# An antibody Fv against a LysR-type helix-turn-helix domain

The binder covered a surface of helices and loops, with a protruding tyrosine and arginine, on an HTH lysR-type domain-containing protein from the Terrabacteria group. All structures and outcomes here were computed, and no affinity was measured.

Target: MLDERIVFFMTVVEEGSFSAAARKLLVSQPAVSQRVSALEAAVGAPLFDRSGYRPLPTETGRLLYEGVHAINLACDG

Starting Fv: VH: EVQLLESGGGLVQPGGSLRLSCAASGFTLSDFNFNWVRQAPGKGLEWVSSISENGDNPYYADSLKGRFTISRDNSKNTLYLQMNSLRAEDTAVYYCAREKKKYPDIWGQGTLVTVSS VL: QSVLTQPPSASGTPGQRVTISCTGTSSGLRGFLFLSWYQQLPGTAPKLLIYGNNKQSSGVPNRFSGSKSGTSASLAISGLRSEDFADYYCGTQDFKGSSPVFGGGTRLEIK

Binder residues carry H: (heavy chain) or L: (light chain), while target residues have no prefix. Numbering is sequential along each chain.

## CDR-L1 and the Arg62 helix

The first design made L:p.Leu33Trp, replacing a leucine that lay against Pro57, Arg62, Tyr65 and Glu66. Its predicted affinity came out far behind that of the starting Fv. No reliable pose emerged, leaving the cause uncertain.

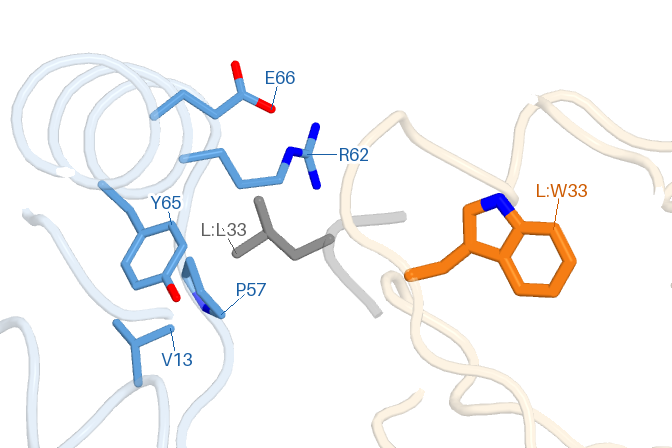
L:p.Leu33Trp near Pro57, Arg62 and Tyr65, with the old side chain gray, the new one orange and target residues blue. Here and below, any dashes link polar atoms that lie close in one sampled model; a bond that most other predictions lack is treated as absent in the text.

L:p.Arg30Phe changed a residue whose backbone hydrogen-bonded to Arg62. This mutation was expected to weaken binding. The phenylalanine rested on Glu59 and Leu63, but the hydrogen bond vanished, perhaps because the loop shifted.

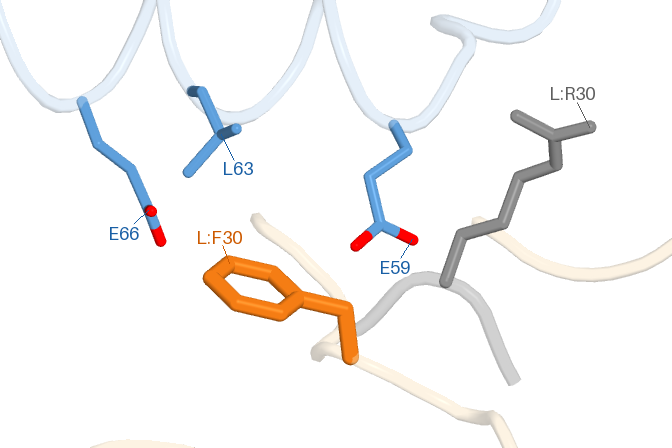
L:p.Arg30Phe near Glu59 and Leu63, with the old binder superposed on the new pose.

## The heavy chain and CDR-L3 around the Tyr53 loop

H:p.Lys102Arg altered a CDR-H3 lysine that touched Gly16 and hydrogen-bonded to the Val13 backbone. The binder ended up binding better in the prediction, making this the best design so far. Arginine kept those contacts and also bonded to the Pro55 backbone. Its branched tip can bridge separate carbonyls, which probably outweighed the like charge of nearby Arg54.

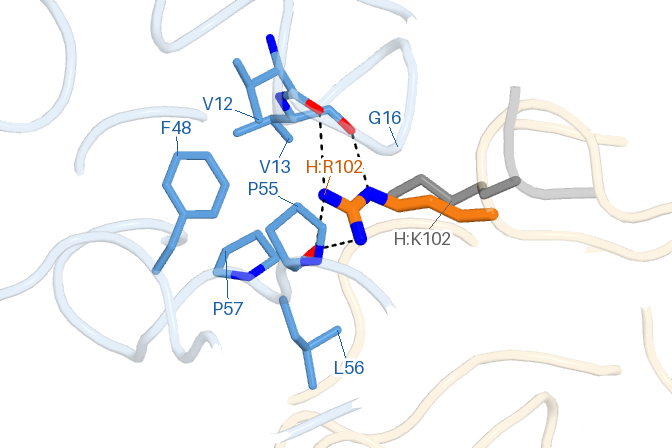
H:p.Lys102Arg with Val13, Gly16 and Pro55.

H:p.Asn35Arg replaced a CDR-H1 asparagine that only grazed Tyr53. The variant was predicted to engage the target less strongly than the best design so far. The arginine sat near Arg54, and the contacts of H:Asn33 with Tyr53 and L:Ser98 with Arg54 disappeared, suggesting repulsion or crowding.

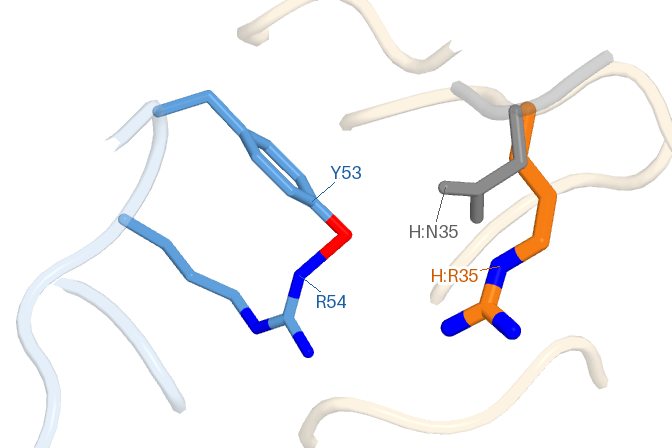
H:p.Asn35Arg beside Tyr53 and Arg54.

L:p.Gln93Asp/p.Lys96Gly/p.Ser98Pro reworked CDR-L3. The glutamine had hydrogen-bonded to Arg54 and packed against it and Leu56, the lysine had brushed Leu56, and the serine backbone had bonded to Arg54. The substitutions enhanced predicted affinity, and all were carried forward. L:Asp93 formed a salt bridge with Arg54, L:Pro98 kept the backbone bond, and L:Gly96 made little contact. Charge pairing plausibly helped, although no mutation was tested separately.

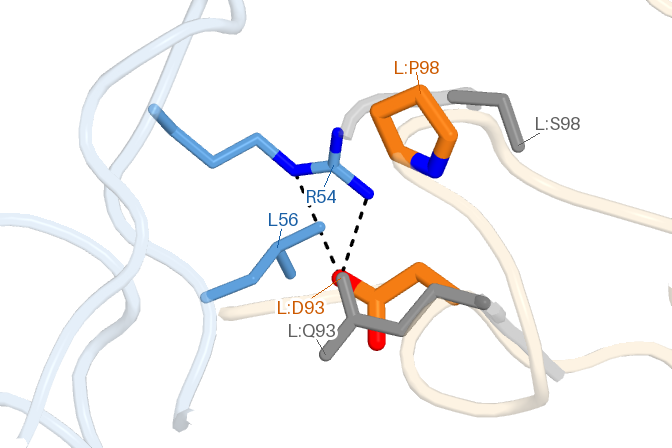
L:p.Gln93Asp/p.Ser98Pro near Arg54 and Leu56.

## CDR-H1 and the surrounding loops

H:p.Asn33Tyr/L:p.Arg30Phe/p.Leu33Trp changed an asparagine lying on Tyr53, an arginine now touching Leu63 and salt-bridged to Glu59, and the leucine against Tyr65 and its neighbors. The modelled hold on the target was much weaker. The tyrosine spread across Ser17, Tyr53 and Arg54, but the salt bridge was gone and the tryptophan found no stable contact, so lost CDR-L1 interactions may have contributed.

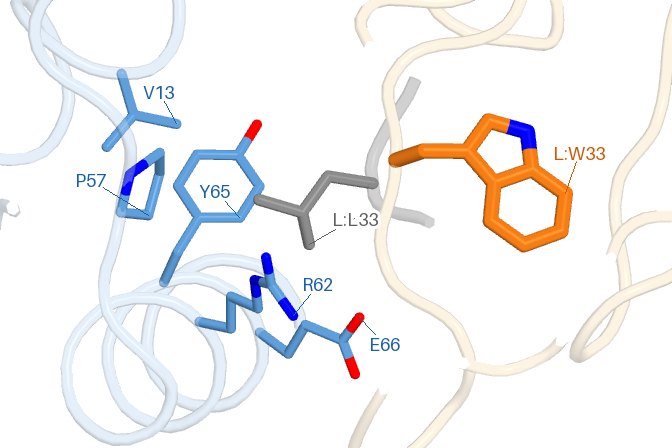
L:p.Leu33Trp with Pro57, Arg62, Tyr65 and Glu66.

H:p.Asn33Tyr/p.Gly55Thr changed the asparagine on Tyr53 and a CDR-H2 glycine without lasting target contact. Predicted affinity fell behind that of the best design so far. The threonine made no lasting contact either. The tyrosine bonded to the Tyr53 backbone, yet H:Glu99 lost its hydrogen bond and packing with Tyr53, as though displaced.

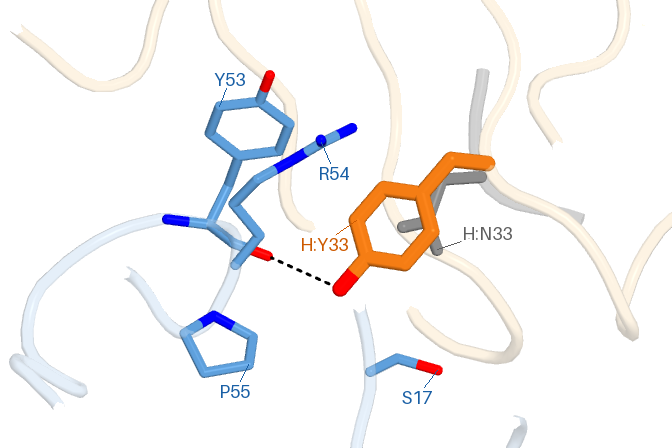
H:p.Asn33Tyr with Ser17, Tyr53 and Arg54.

H:p.Asn33Tyr/p.Glu53Asp/p.Lys101Arg replaced residues that had respectively touched Tyr53, formed a salt bridge with Arg23 and rested on Glu15. Together they were expected to make binding weaker. H:Asp53 kept the bridge and bonded to Ser19, while H:Arg101 paired with Glu15 near the like-charged Lys24. However, H:Glu99 again left Tyr53 and H:Arg102 released Pro55, losses that may have outweighed the gains.

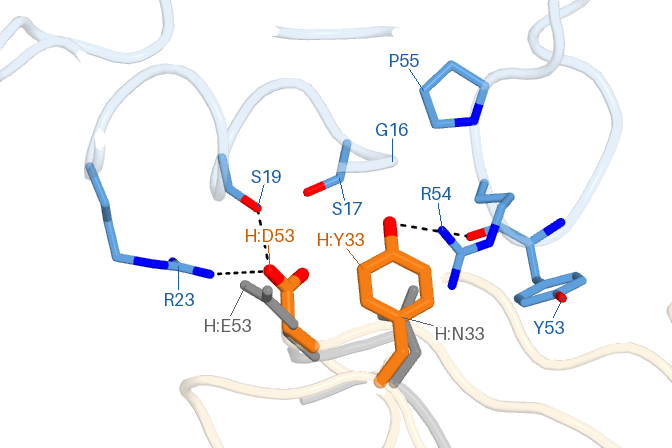
H:p.Asn33Tyr/p.Glu53Asp near Ser19, Arg23 and Tyr53.

## Acidic residues of CDR-H2 and CDR-L3

H:p.Glu53Asp/L:p.Asp93Glu shortened the acid paired with Arg23 and lengthened the one paired with Arg54. The binder was predicted to bind better, and this became the best design so far. H:Asp53 traded its salt bridge for a hydrogen bond to Ser17. L:Glu93 kept its bridge, bonded to Tyr53 and added a backbone hydrogen bond to Arg54. Elsewhere, H:Asp31 packed against Arg23, H:Lys101 paired with Glu15 and L:Gly31 bonded to Arg62. Glutamate's longer reach may have helped, but neither mutation was isolated.

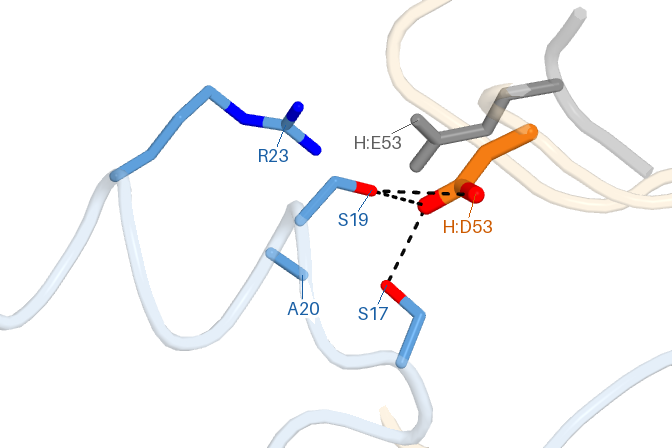
H:p.Glu53Asp among Ser17, Ser19 and Arg23.

## Positions facing Tyr53 and Tyr65

H:p.Asn33Tyr was next made alone, replacing the asparagine against Tyr53. The variant was computed to engage the target far less strongly than the best design so far. The ring touched Ser17, Tyr53 and Arg54, while H:Asp53 lost its Ser17 bond and H:Glu99 its packing on Tyr53. The larger side chain probably disturbed its neighbors.

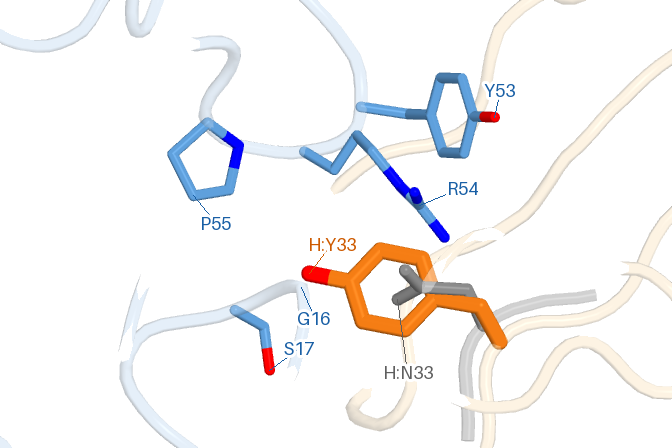
H:p.Asn33Tyr with Gly16, Ser17, Tyr53 and Arg54.

H:p.Ser52Pro/L:p.Arg30Phe/p.Leu33Trp changed a serine skimming Tyr53, the arginine now resting on Leu63, and the leucine against Tyr65. These substitutions sharply reduced predicted affinity. Proline packed against Tyr53, but neither new aromatic residue held a contact and L:Phe34 left Val13, suggesting that CDR-L1 had been unseated.

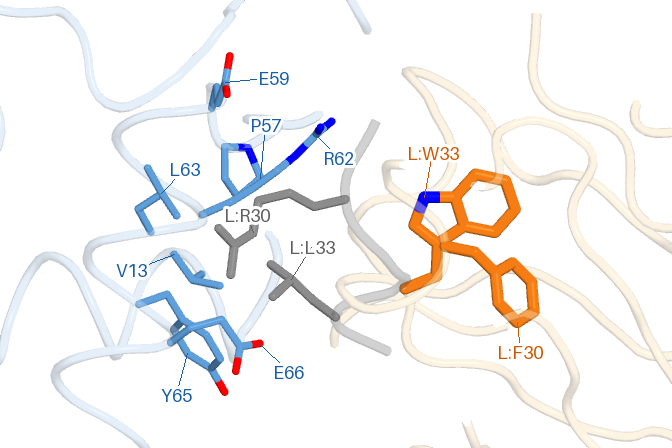
L:p.Arg30Phe/p.Leu33Trp near Arg62, Leu63 and Tyr65.

L:p.Leu33Trp was then made by itself in the best design so far, where leucine still met Pro57, Arg62, Tyr65 and Glu66. The binder's predicted hold was much weaker. Tryptophan touched only Pro57 and Arg62, so its broad, rigid ring probably could not settle where leucine had.

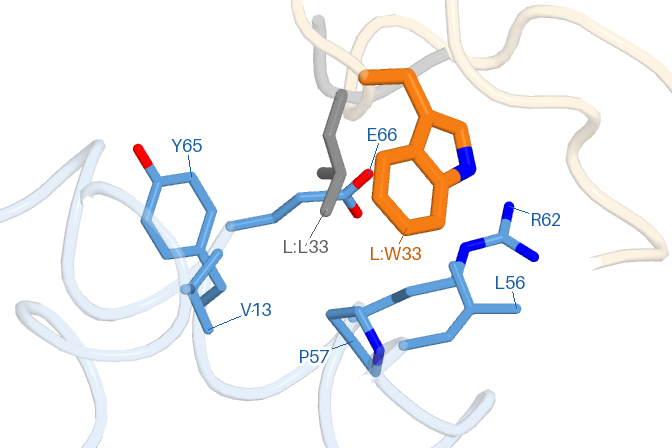
L:p.Leu33Trp beside Pro57, Arg62, Tyr65 and Glu66.

H:p.Asn33Tyr/p.Lys101Arg changed the asparagine on Tyr53 and the lysine salt-bridged to Glu15. Computed affinity came out far behind. The arginine touched Glu15 without a salt bridge, and H:Glu99 again lost its packing on Tyr53. The tyrosine alone had been very costly, so the arginine's share was unclear.

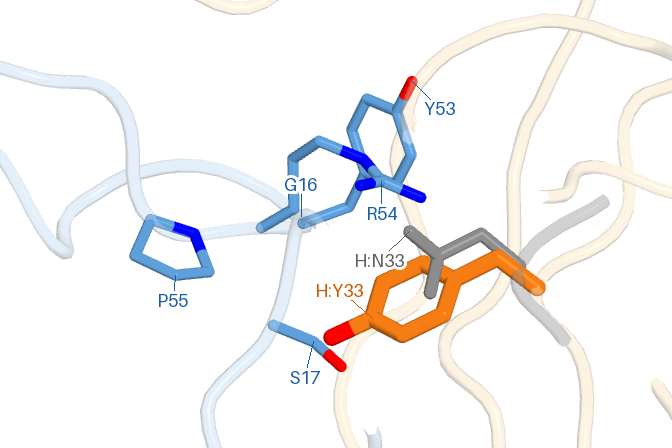
H:p.Asn33Tyr near Ser17, Tyr53 and Pro55.

H:p.Asn33Tyr/L:p.Arg30Phe/p.Pro100Trp replaced the asparagine and proline that both lay against Tyr53, and the arginine on Leu63. Binding was expected to be far weaker. The tryptophan hydrogen-bonded to Tyr53 and the phenylalanine touched Glu59, but the H:Asp53 bond and H:Glu99 packing were lost, as with the tyrosine alone. Crowding around Tyr53 was a plausible cause.

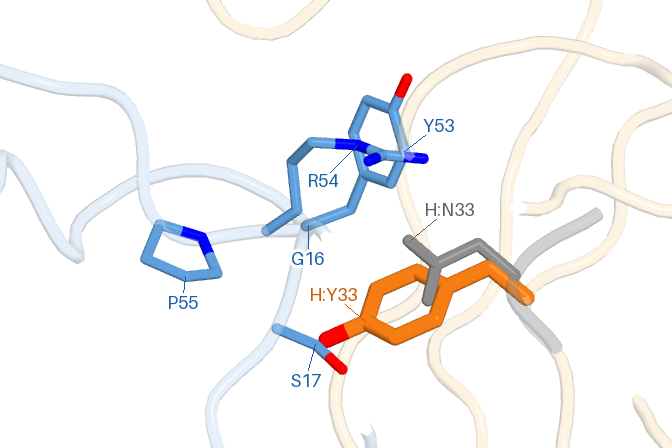
H:p.Asn33Tyr facing Ser17, Tyr53 and Arg54.

L:p.Arg30Phe/p.Leu33Trp changed the CDR-L1 residues lying on Leu63 and against Tyr65. The binder ended up binding much worse in the model. Phenylalanine kept the Leu63 contact, but tryptophan had no stable partner and L:Gly31 lost its bond to Arg62, again suggesting a poorly seated loop.

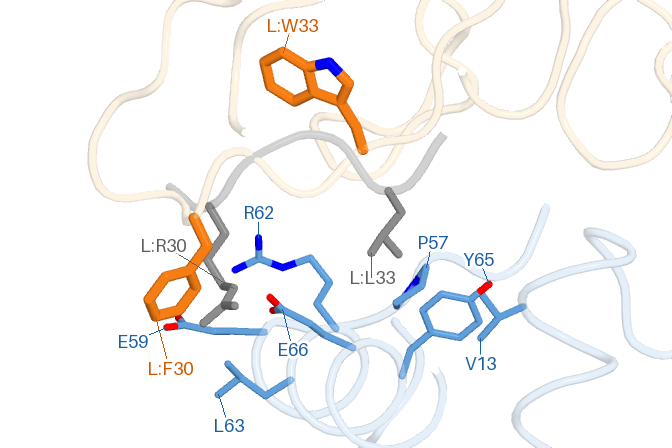
L:p.Arg30Phe/p.Leu33Trp with Pro57, Arg62, Leu63 and Tyr65.

H:p.Phe32Tyr/p.Asn33Tyr altered a phenylalanine without persistent target contact and the asparagine on Tyr53. The variant was predicted to engage the target far less strongly. H:Tyr32 gained no contact, H:Tyr33 again spanned Ser17, Tyr53 and Arg54, and hydrogen bonds from H:Asp53 and H:Glu99 disappeared. H:Tyr33 could have accounted for the result by itself.

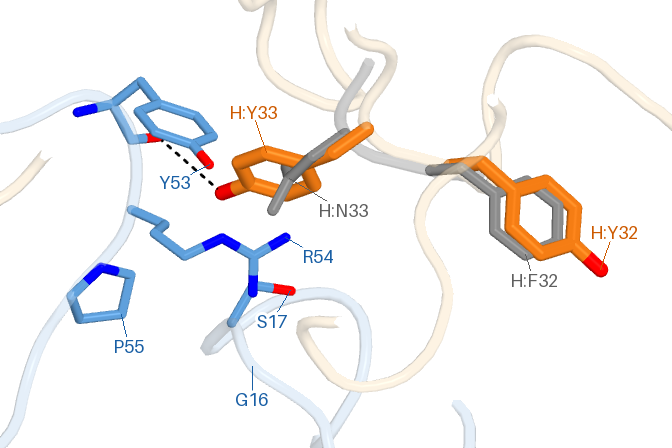
H:p.Phe32Tyr/p.Asn33Tyr near Ser17, Tyr53 and Arg54.

L:p.Phe34Pro replaced a ring packed against Val13, Glu14 and Tyr65. The substitution greatly reduced predicted affinity. Proline made no lasting contact, L:Leu33 left Pro57 and Arg62, and L:Gly31 lost its Arg62 bond. Removing the ring and constraining the backbone probably disrupted the loop.

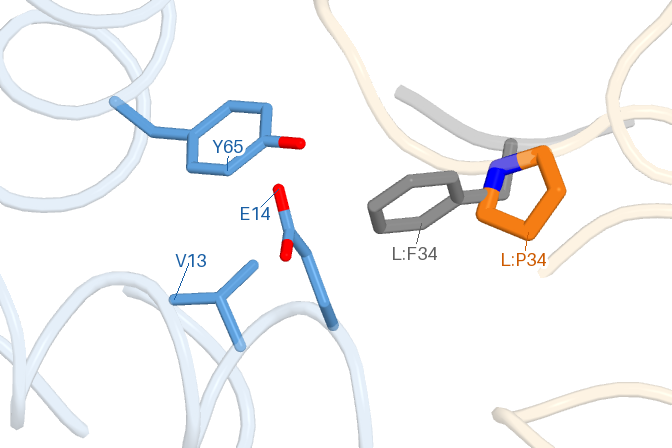
L:p.Phe34Pro with Val13, Glu14 and Tyr65.

## The whole interface

The best design overall carried H:p.Glu53Asp/p.Lys102Arg and L:p.Gln93Glu/p.Lys96Gly/p.Ser98Pro. It was predicted to bind far better than the starting Fv, with moderate confidence in the modelled interface.

Final Fv: VH: EVQLLESGGGLVQPGGSLRLSCAASGFTLSDFNFNWVRQAPGKGLEWVSSISDNGDNPYYADSLKGRFTISRDNSKNTLYLQMNSLRAEDTAVYYCAREKKRYPDIWGQGTLVTVSS VL: QSVLTQPPSASGTPGQRVTISCTGTSSGLRGFLFLSWYQQLPGTAPKLLIYGNNKQSSGVPNRFSGSKSGTSASLAISGLRSEDFADYYCGTEDFGGPSPVFGGGTRLEIK

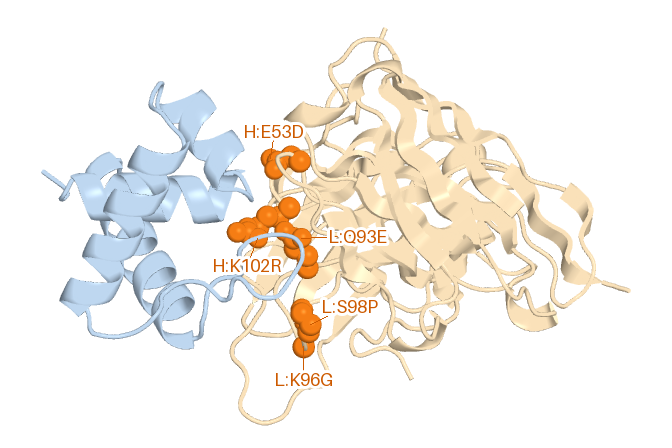
The final complex, with the target pale blue, the binder pale orange and side chains that differ from the start as orange spheres.

The predictions favored surrounding Tyr53 with a compact H:Asn33 and the hydrogen-bonding acids H:Glu99 and L:Glu93, the latter also pairing with Arg54. They favored arginine at H:102, bridging the Val13 and Pro55 backbones. H:Asp53 by Ser17, L:Gly96 and L:Pro98 were supported only in combinations. Against Tyr65 and its neighbors, the preference was for a medium aliphatic side chain at L:33 and an aromatic ring at L:34, with arginine retained at L:30.

The predictions disfavored tyrosine at H:33, tryptophan at L:33, phenylalanine at L:30, proline at L:34 and arginine at H:35, beside Arg54. On this surface, a larger side chain appeared useful when it added polar bonds without displacing the contacts around it.